The target, an ArsR family transcriptional regulator: MGQDSRDRITLLPSEAGGVEMVAKFFRALGDPTRLRLLEFLLHGEHTVGECVSHVGLAQGRVSTHLACLADCGYVTARRDGRRTFYTVTDPRVADLILQARSLAADNAAALAACIRITPSSEESTR

The starting design, a 63-residue minibinder: SSFPEREMEKGDKEMELDEKYLAKYDEVDRKLRAGEITKAEAERMYEEYYAQFKEERRAIKAQ

The two are predicted to dock like this:
Amino acid sequence: MGQDSRDRITLLPSEAGGVEMVAKFFRALGDPTRLRLLEFLLHGEHTVGECVSHVGLAQGRVSTHLACLADCGYVTARRDGRRTFYTVTDPRVADLILQARSLAADNAAALAACIRITPSSEESTR
Amino acid sequence: SSFPEREMEKGDKEMELDEKYLAKYDEVDRKLRAGEITKAEAERMYEEYYAQFKEERRAIKAQ
């Protein structure tokens, strides 16, 4: 038996709380609306109004989702006059989303049968 | 507290705020689907909640 387990790459640097930071980072993607917005922004910079039109939801809800994506580091907000523009500036975000889509597609049957993951927005209010 | 702990606490408050207001929007959606409010009433409620969200978010970021 060799000592090869030490060559495994850790998910995060040795900072305290690193796993919790990554879990929080992924939790930001655990919402279908945020994923649709993020994917839309991978295709270019857009205004809040364009994001609203794309997802077809109330502006307040869309703006709240965009603020979440920005606070978690997925998108960057820029004001130009009276409009706010959002964009994905880190190409690693695009890579992450493309890999997630590919993996989910490869495992579609398992995901469809999985009952252990329930989106929080669909749970009873009680 | 240390710098990383302060930033983590601030980030936790921001995420909690996001979840709080998304839950409020879900309640508006529920009331609309149940016929308890009209579409016009739902739109006003979304706007009011978003205004409150912006105020609370500003307060967190000022800390």

The site was mostly helical, with a charged residue near each end: target R61 on one side and target D71 on the other. Between them lay a largely uncharged surface formed by target S63, T64, H65, A67 and C68. Target A58 and G60 sat beside R61, and a separate stretch around target K24 completed the site.

The binder met this surface with two helices. On helix 1, M8, D12 and M15 faced the K24 stretch, D18, L22 and Y25 lay along the middle, and D26 and D29 formed salt bridges with R61. On helix 2, Y46, Y50 and F53 supplied aromatic packing, while R57 and K61 paired with D71.

All structures and outcomes described here were computed predictions, and binding was never measured. Each trial was compared with the parent sequence, meaning the best design up to that point.

## Trial 1: position 22

With L to Y at position 22, the design ranked lower than the parent sequence. Binder L22 had packed against target T64 and H65, and the tyrosine variant could not be placed reliably. A large ring may fit this spot less easily than leucine.

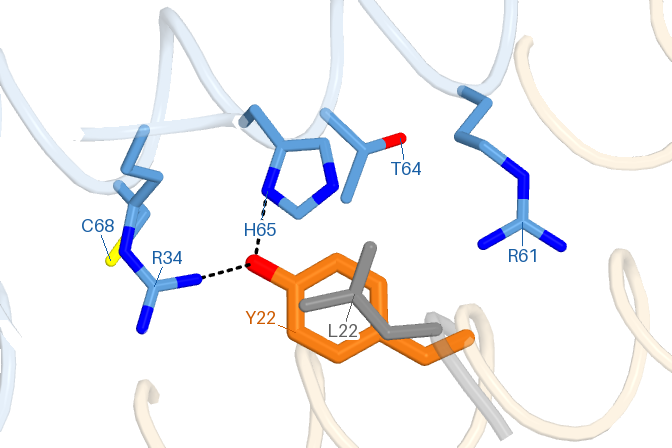
L to Y at position 22, with the old side chain in gray, the new one in orange, and target R34, R61, T64, H65 and C68 in blue. Only one of the repeated predictions is pictured each time, with dashes for its possible hydrogen bonds; the text goes by what most predictions agree on, which may be fewer bonds.

## Trial 2: position 25

Predicted affinity fell with Y to Q at position 25. Binder Y25 had rested on target G60, R61 and T64, hydrogen bonding to T64, to the G60 backbone and, through its own backbone, to R61. The variant's binding mode was uncertain. Glutamine can form hydrogen bonds, but probably could not replace the ring's broad packing surface.

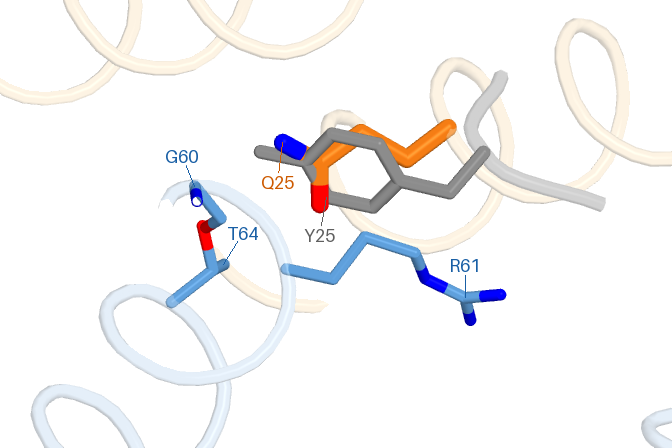
Y to Q at position 25, beside target G60, R61 and T64.

## Trial 3: position 26

The replacement D to Q at position 26 gave a poorer predicted binder. Binder D26 had formed a salt bridge with target R61, which a neutral amide cannot do. Lost charge pairing is a plausible cause, although no dependable model of the new complex emerged.

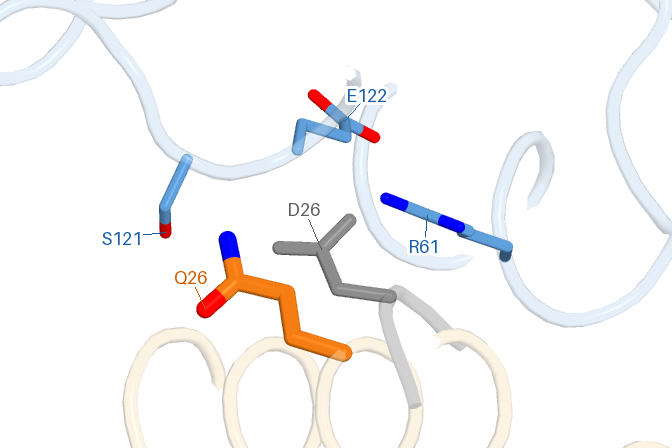
D to Q at position 26, with target R61, S121 and E122.

## Trial 4: position 18

D to R at position 18 came out far behind in the prediction. Binder D18 had touched target C68 and sat near the like charge of target D71, so a positive residue might have seemed attractive. The variant found no convincing placement, perhaps because arginine was too long for the space over C68.

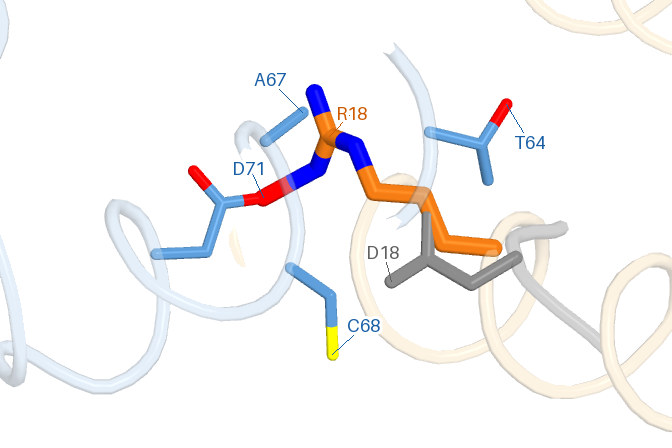
D to R at position 18, with target T64, A67, C68 and D71.

## Trial 5: positions 46 and 61

Together, Y to A at position 46 and K to R at position 61 ranked lower. Binder Y46 had packed against target A58, and binder K61 had paired with target D71. Alanine removed a ring while arginine kept the charge, but the new arrangement was uncertain and neither replacement could be blamed alone.

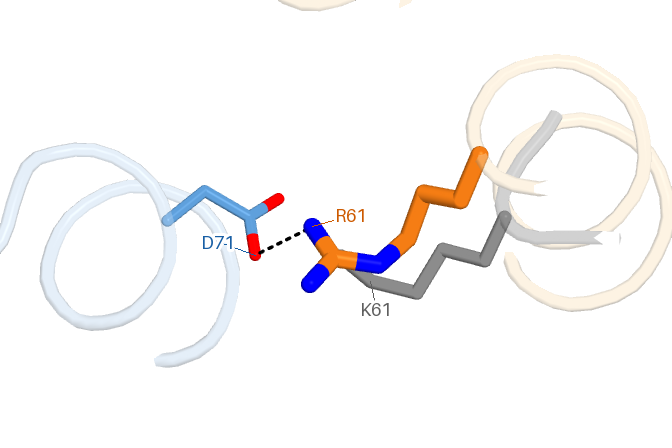
K to R at binder position 61, with target D71.

## Trial 6: position 25

The modelled interface deteriorated with Y to E at position 25. No reliable contacts could be assigned in place of the tyrosine's with target G60, R61 and T64. As with glutamine, the missing ring probably mattered, even though glutamate offered a charge complementary to R61.

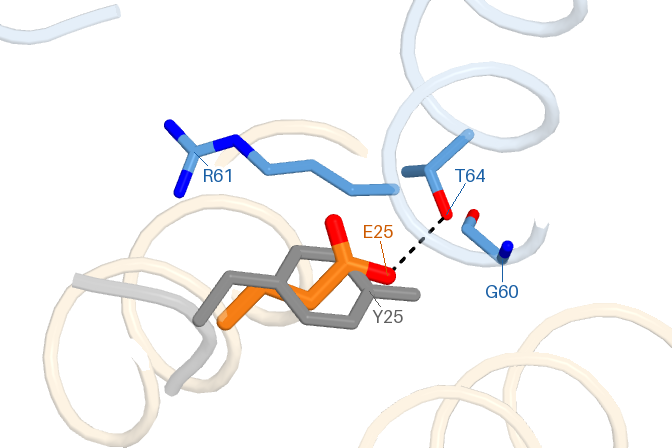
Y to E at position 25, beside target G60, R61 and T64.

## Trial 7: position 50

Predicted affinity fell sharply with Y to D at position 50. Binder Y50 had covered target G60 and S63, small residues that let a ring lie close to a helix. A short, charged side chain presumably made a poor cover, though the variant's position on the target was unresolved.

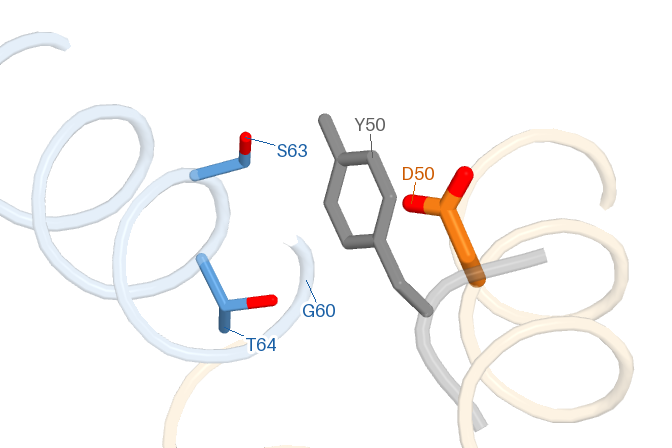
Y to D at position 50, with target G60, S63 and T64.

## Trial 8: positions 11 and 46

G to Q at position 11 with Y to D at position 46 ranked higher, and this design became the parent sequence. Binder G11 had only grazed target K24, and Q11 held no steady contact at this stage. Binder D46 exchanged the tyrosine's packing against target A58 for a salt bridge with target R61.

The binder shifted: its L22 reached target C68, its Y25 left G60, and its D26 parted from R61. The new charge pair may have helped, but the two replacements were not tested separately.

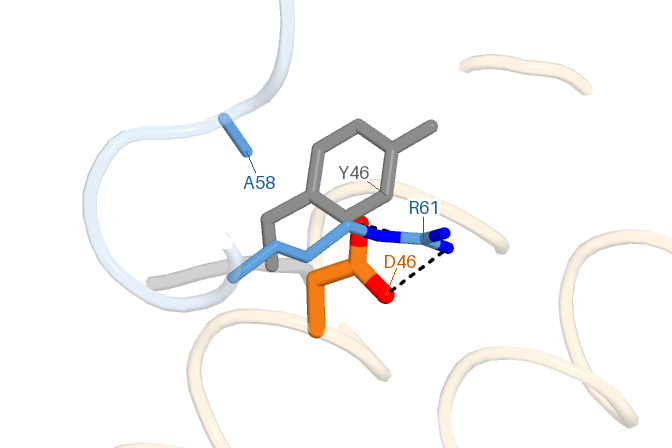
Y to D at position 46, with target A58 and R61.

## Trial 9: position 50

Repeated on the new parent sequence, Y to D at position 50 ranked far lower. Binder Y50 had still lain against target G60 and S63, and the aspartate variant again lacked a trustworthy placement. The need for packing here appeared to persist after the shift.

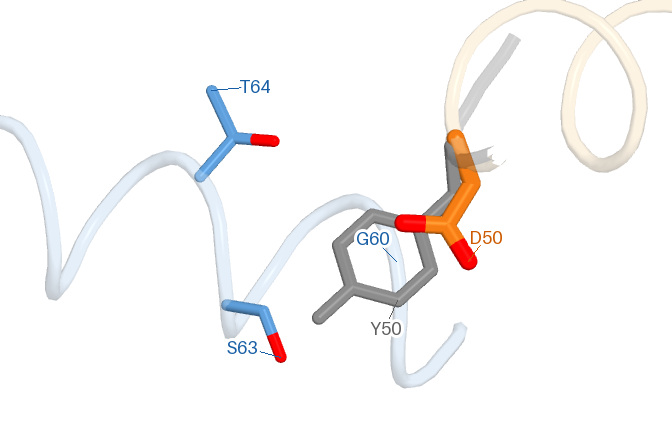
Y to D at position 50, alongside target G60, S63 and T64.

## Trial 10: position 29

D to P at position 29 made a poorer predicted binder. The salt bridge from binder D29 to target R61 disappeared, and proline made no lasting contact. The binder moved, regaining Y25's contacts with target G60 but losing the bridges from E19 to target R27 and from D46 to R61. Besides removing a charge, proline may have disturbed helix 1, since it lacks a backbone amide hydrogen.

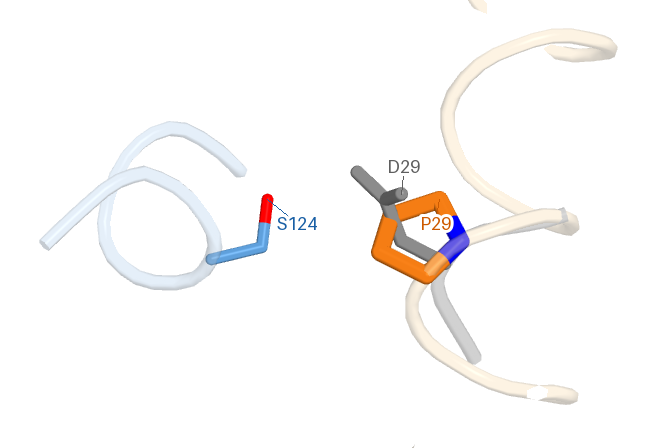
D to P at position 29, with target S124 and the old binder laid onto the new pose.

## Trial 11: position 18

The modelled interface improved with D to T at position 18, and the replacement was carried forward. Threonine kept the packing against target C68 without placing a negative charge near target D71. As the binder resettled, its M8 met target M21, its E14 met D71, and its M15 moved from K24 to A28, while L22 lost T64 and C68. Taken with the arginine result, this suggested a preference for a small, neutral side chain.

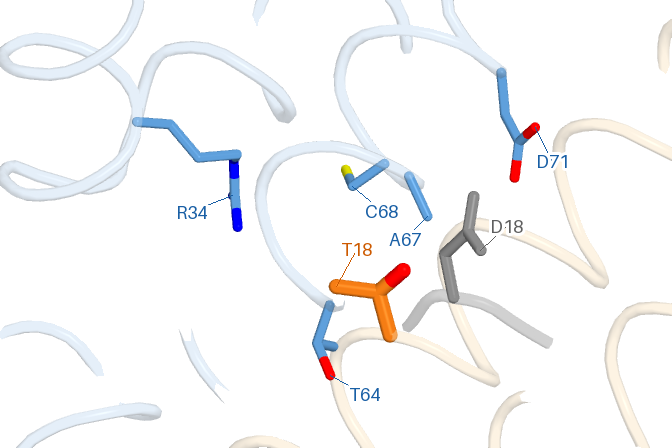
D to T at position 18, with target R34, T64, A67, C68 and D71.

## Trial 12: position 14

Predicted affinity rose with E to L at position 14, which joined the parent sequence. Binder E14 had pressed against target D71, acid against acid. Leucine kept that packing and probably relieved the repulsion. Farther along, binder Y25 recovered its contacts with target G60, and binder D26 took over from D46 in bridging to target R61.

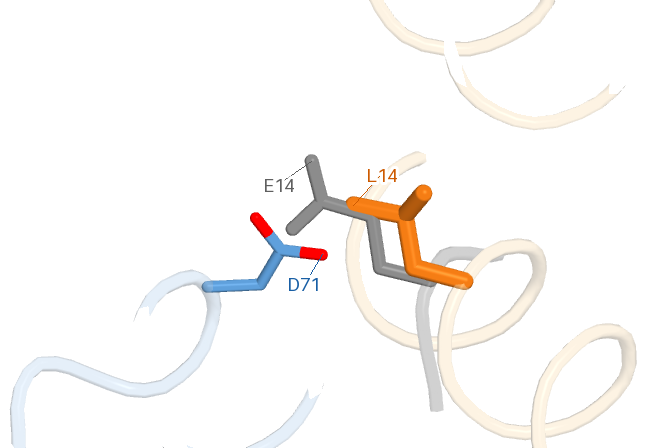
E to L at position 14, beside target D71.

## Trial 13: position 26

The design with D to W at position 26 came out behind in the prediction. Tryptophan gave up the salt bridge to target R61 and merely brushed target S124. Binder D46 paired with R61 instead, but lost target A58, and binder Y25 slipped off G60. Added bulk seemed no substitute for the acid.

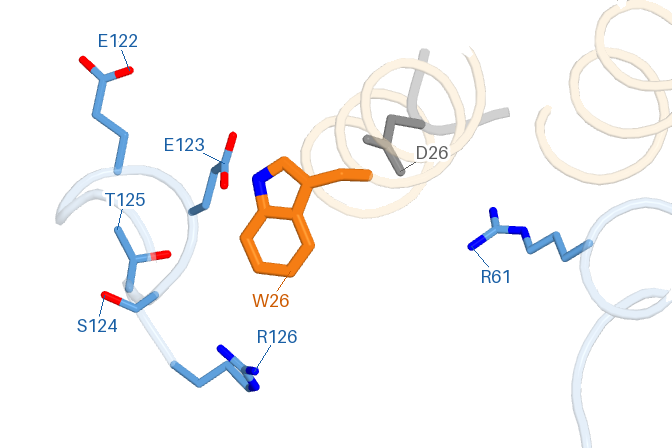
D to W at position 26, with target R61 and E122 through R126.

## Trial 14: position 46

D to R at position 46 ranked lower. In the parent sequence, binder D46 packed against target A58 and G60 and hydrogen bonded to the backbone of G60 and R61. Arginine retained only the A58 contact. Aspartate can accept hydrogen bonds from exposed backbone amides near the start of a helix, a role that arginine's side chain presumably could not fill.

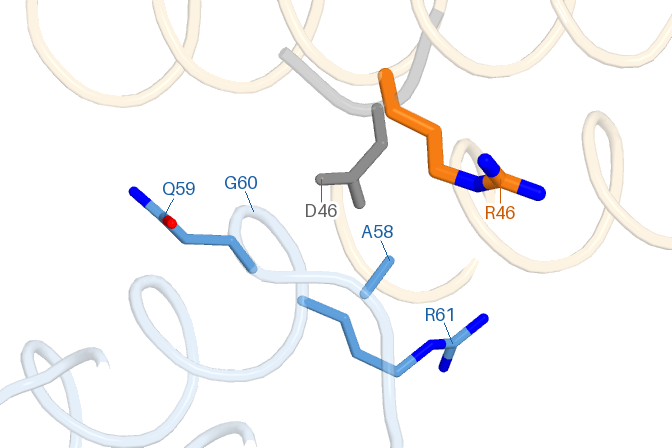
D to R at position 46, with target A58, Q59, G60 and R61.

## Trial 15: position 12

After D to T at position 12, the modelled interface deteriorated. A salt bridge with target K24 gave way to a hydrogen bond and packing, suggesting that this lysine was better served by an opposite charge. Distant changes complicated that reading: binder E19 and D46 gained salt bridges, while D26 lost its own and Y25 left target G60.

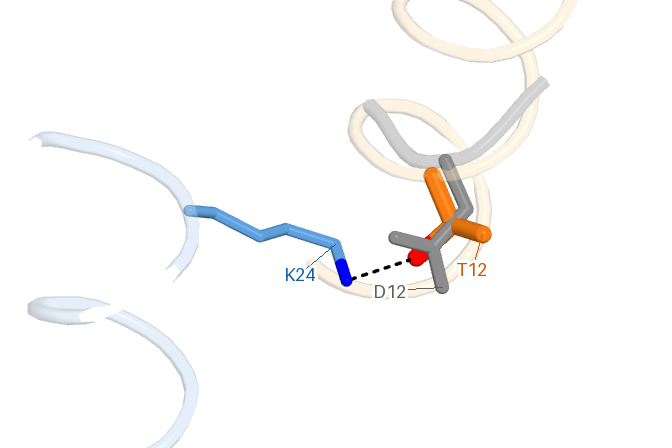
D to T at position 12, beside target K24.

## Trial 16: positions 22 and 29

Combining L to F at position 22 with D to E at position 29 gave a much poorer predicted binder. Binder L22 had touched target H65 and R126, whereas F22 touched T64 and H65. Binder E29 preserved the bridge to target R61, but binder M15 lost target A28 and C68. The ring may have fitted badly, as suspected for tyrosine, although the longer acid could also have contributed.

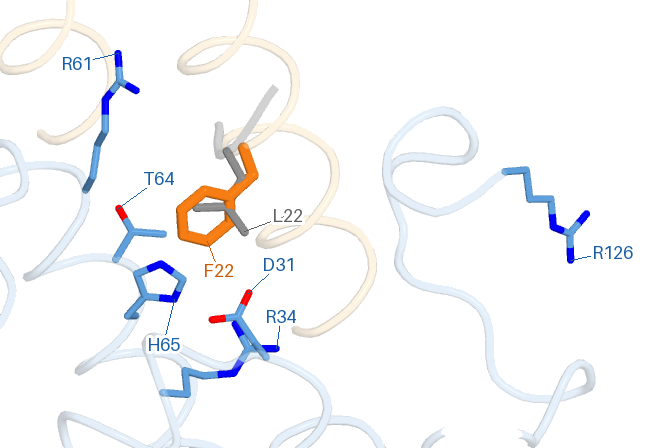
L to F at position 22, with target D31, R34, R61, T64, H65 and R126.

## Trial 17: position 14

With L to H at position 14, predicted affinity fell steeply. Histidine still packed against target D71 and even added a hydrogen bond to it, so the local contacts did not explain the result. At the other end of the site, binder D46 lost its hydrogen bonds to the backbone of target G60 and R61, which may have been part of the cost.

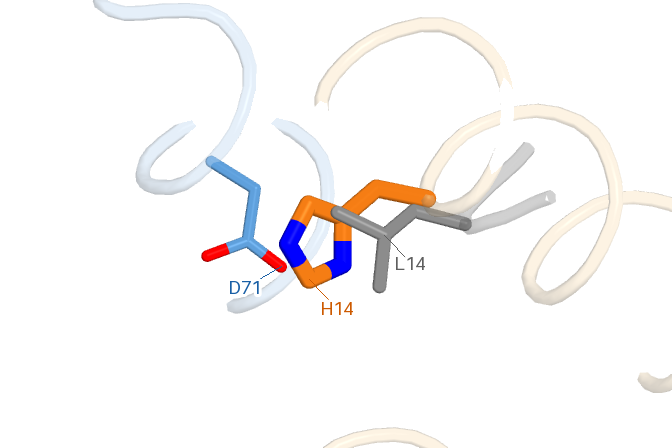
L to H at position 14, beside target D71.

## Trial 18: positions 26 and 57

D to N at position 26 and R to G at position 57 together came out far behind in the prediction. Binder position 26 lost its bridge to target R61, and position 57 lost both its bridge to target D71 and its packing against A67. New salt bridges from binder E19 and D46 evidently did not compensate. Glycine may also have loosened helix 2, but each replacement's share was unknown.

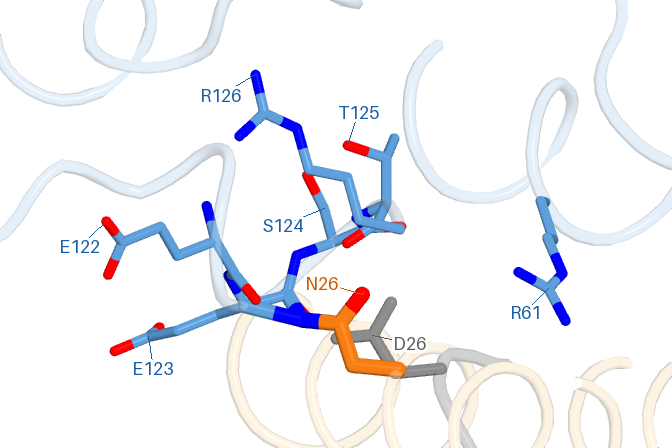
D to N at position 26, with target R61 and E122 through R126.

## Trial 19: positions 50 and 57

The pair Y to F at position 50 and R to K at position 57 ranked far lower. Binder F50 still covered target G60 and S63, and binder K57 still bridged to target D71, though it no longer packed against A67. That lost packing or the missing tyrosine hydroxyl may have mattered, but such modest changes did not readily account for so large a drop.

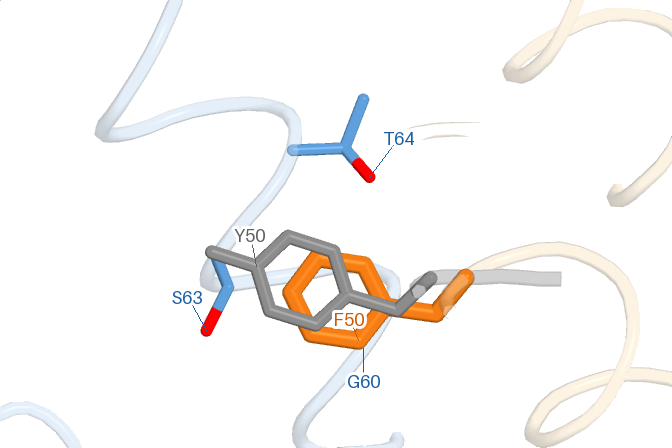
Y to F at position 50, with target G60, S63 and T64.

## The best design and the target's preferences

The best design came from trial 12: SSFPEREMEKQDKLMELTEKYLAKYDEVDRKLRAGEITKAEAERMDEEYYAQFKEERRAIKAQ

It carried G to Q at position 11, E to L at position 14, D to T at position 18 and Y to D at position 46. It ranked far higher than the start, and its interface was predicted with confidence. In this complex, binder Q11 hydrogen bonded to the backbone of target D71, and binder E19 paired with target R126.

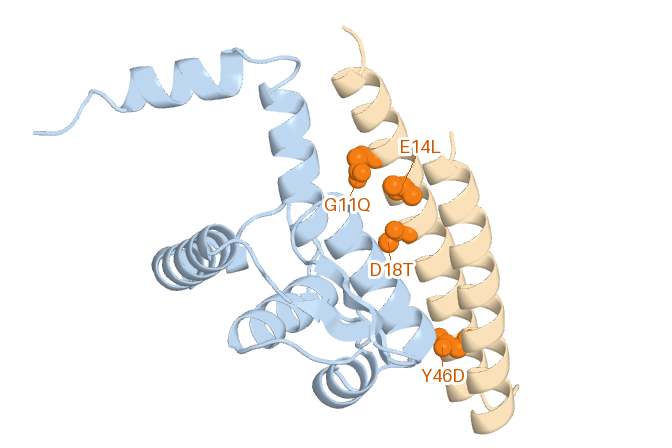
The whole final complex, with the target in pale blue, the binder in pale orange, and side chains that differ from the start as orange spheres.

Around target R61, the predictions favored acidic binder residues: D26 and D29 for salt bridges, and D46 for hydrogen bonds to the nearby backbone. They also favored an acid at position 12, facing target K24. Around target D71 and C68, they favored a nonpolar leucine at position 14 and a small, neutral threonine at position 18, with binder R57 and K61 supplying the positive charge.

Across the middle, the preferred packing came from binder Y25 and Y50 over target G60, S63 and T64, and from L22 against target H65. Binder M8, M15 and F53 added nonpolar contacts but were never varied.

The predictions argued against acids at positions 14 and 18, histidine at 14, arginine at 18 or 46, proline at 29, aromatic rings at 22 or 26, and loss of the rings at 25 or 50. They also favored keeping Y50 and R57 together, since even a conservative exchange of that pair ranked far lower.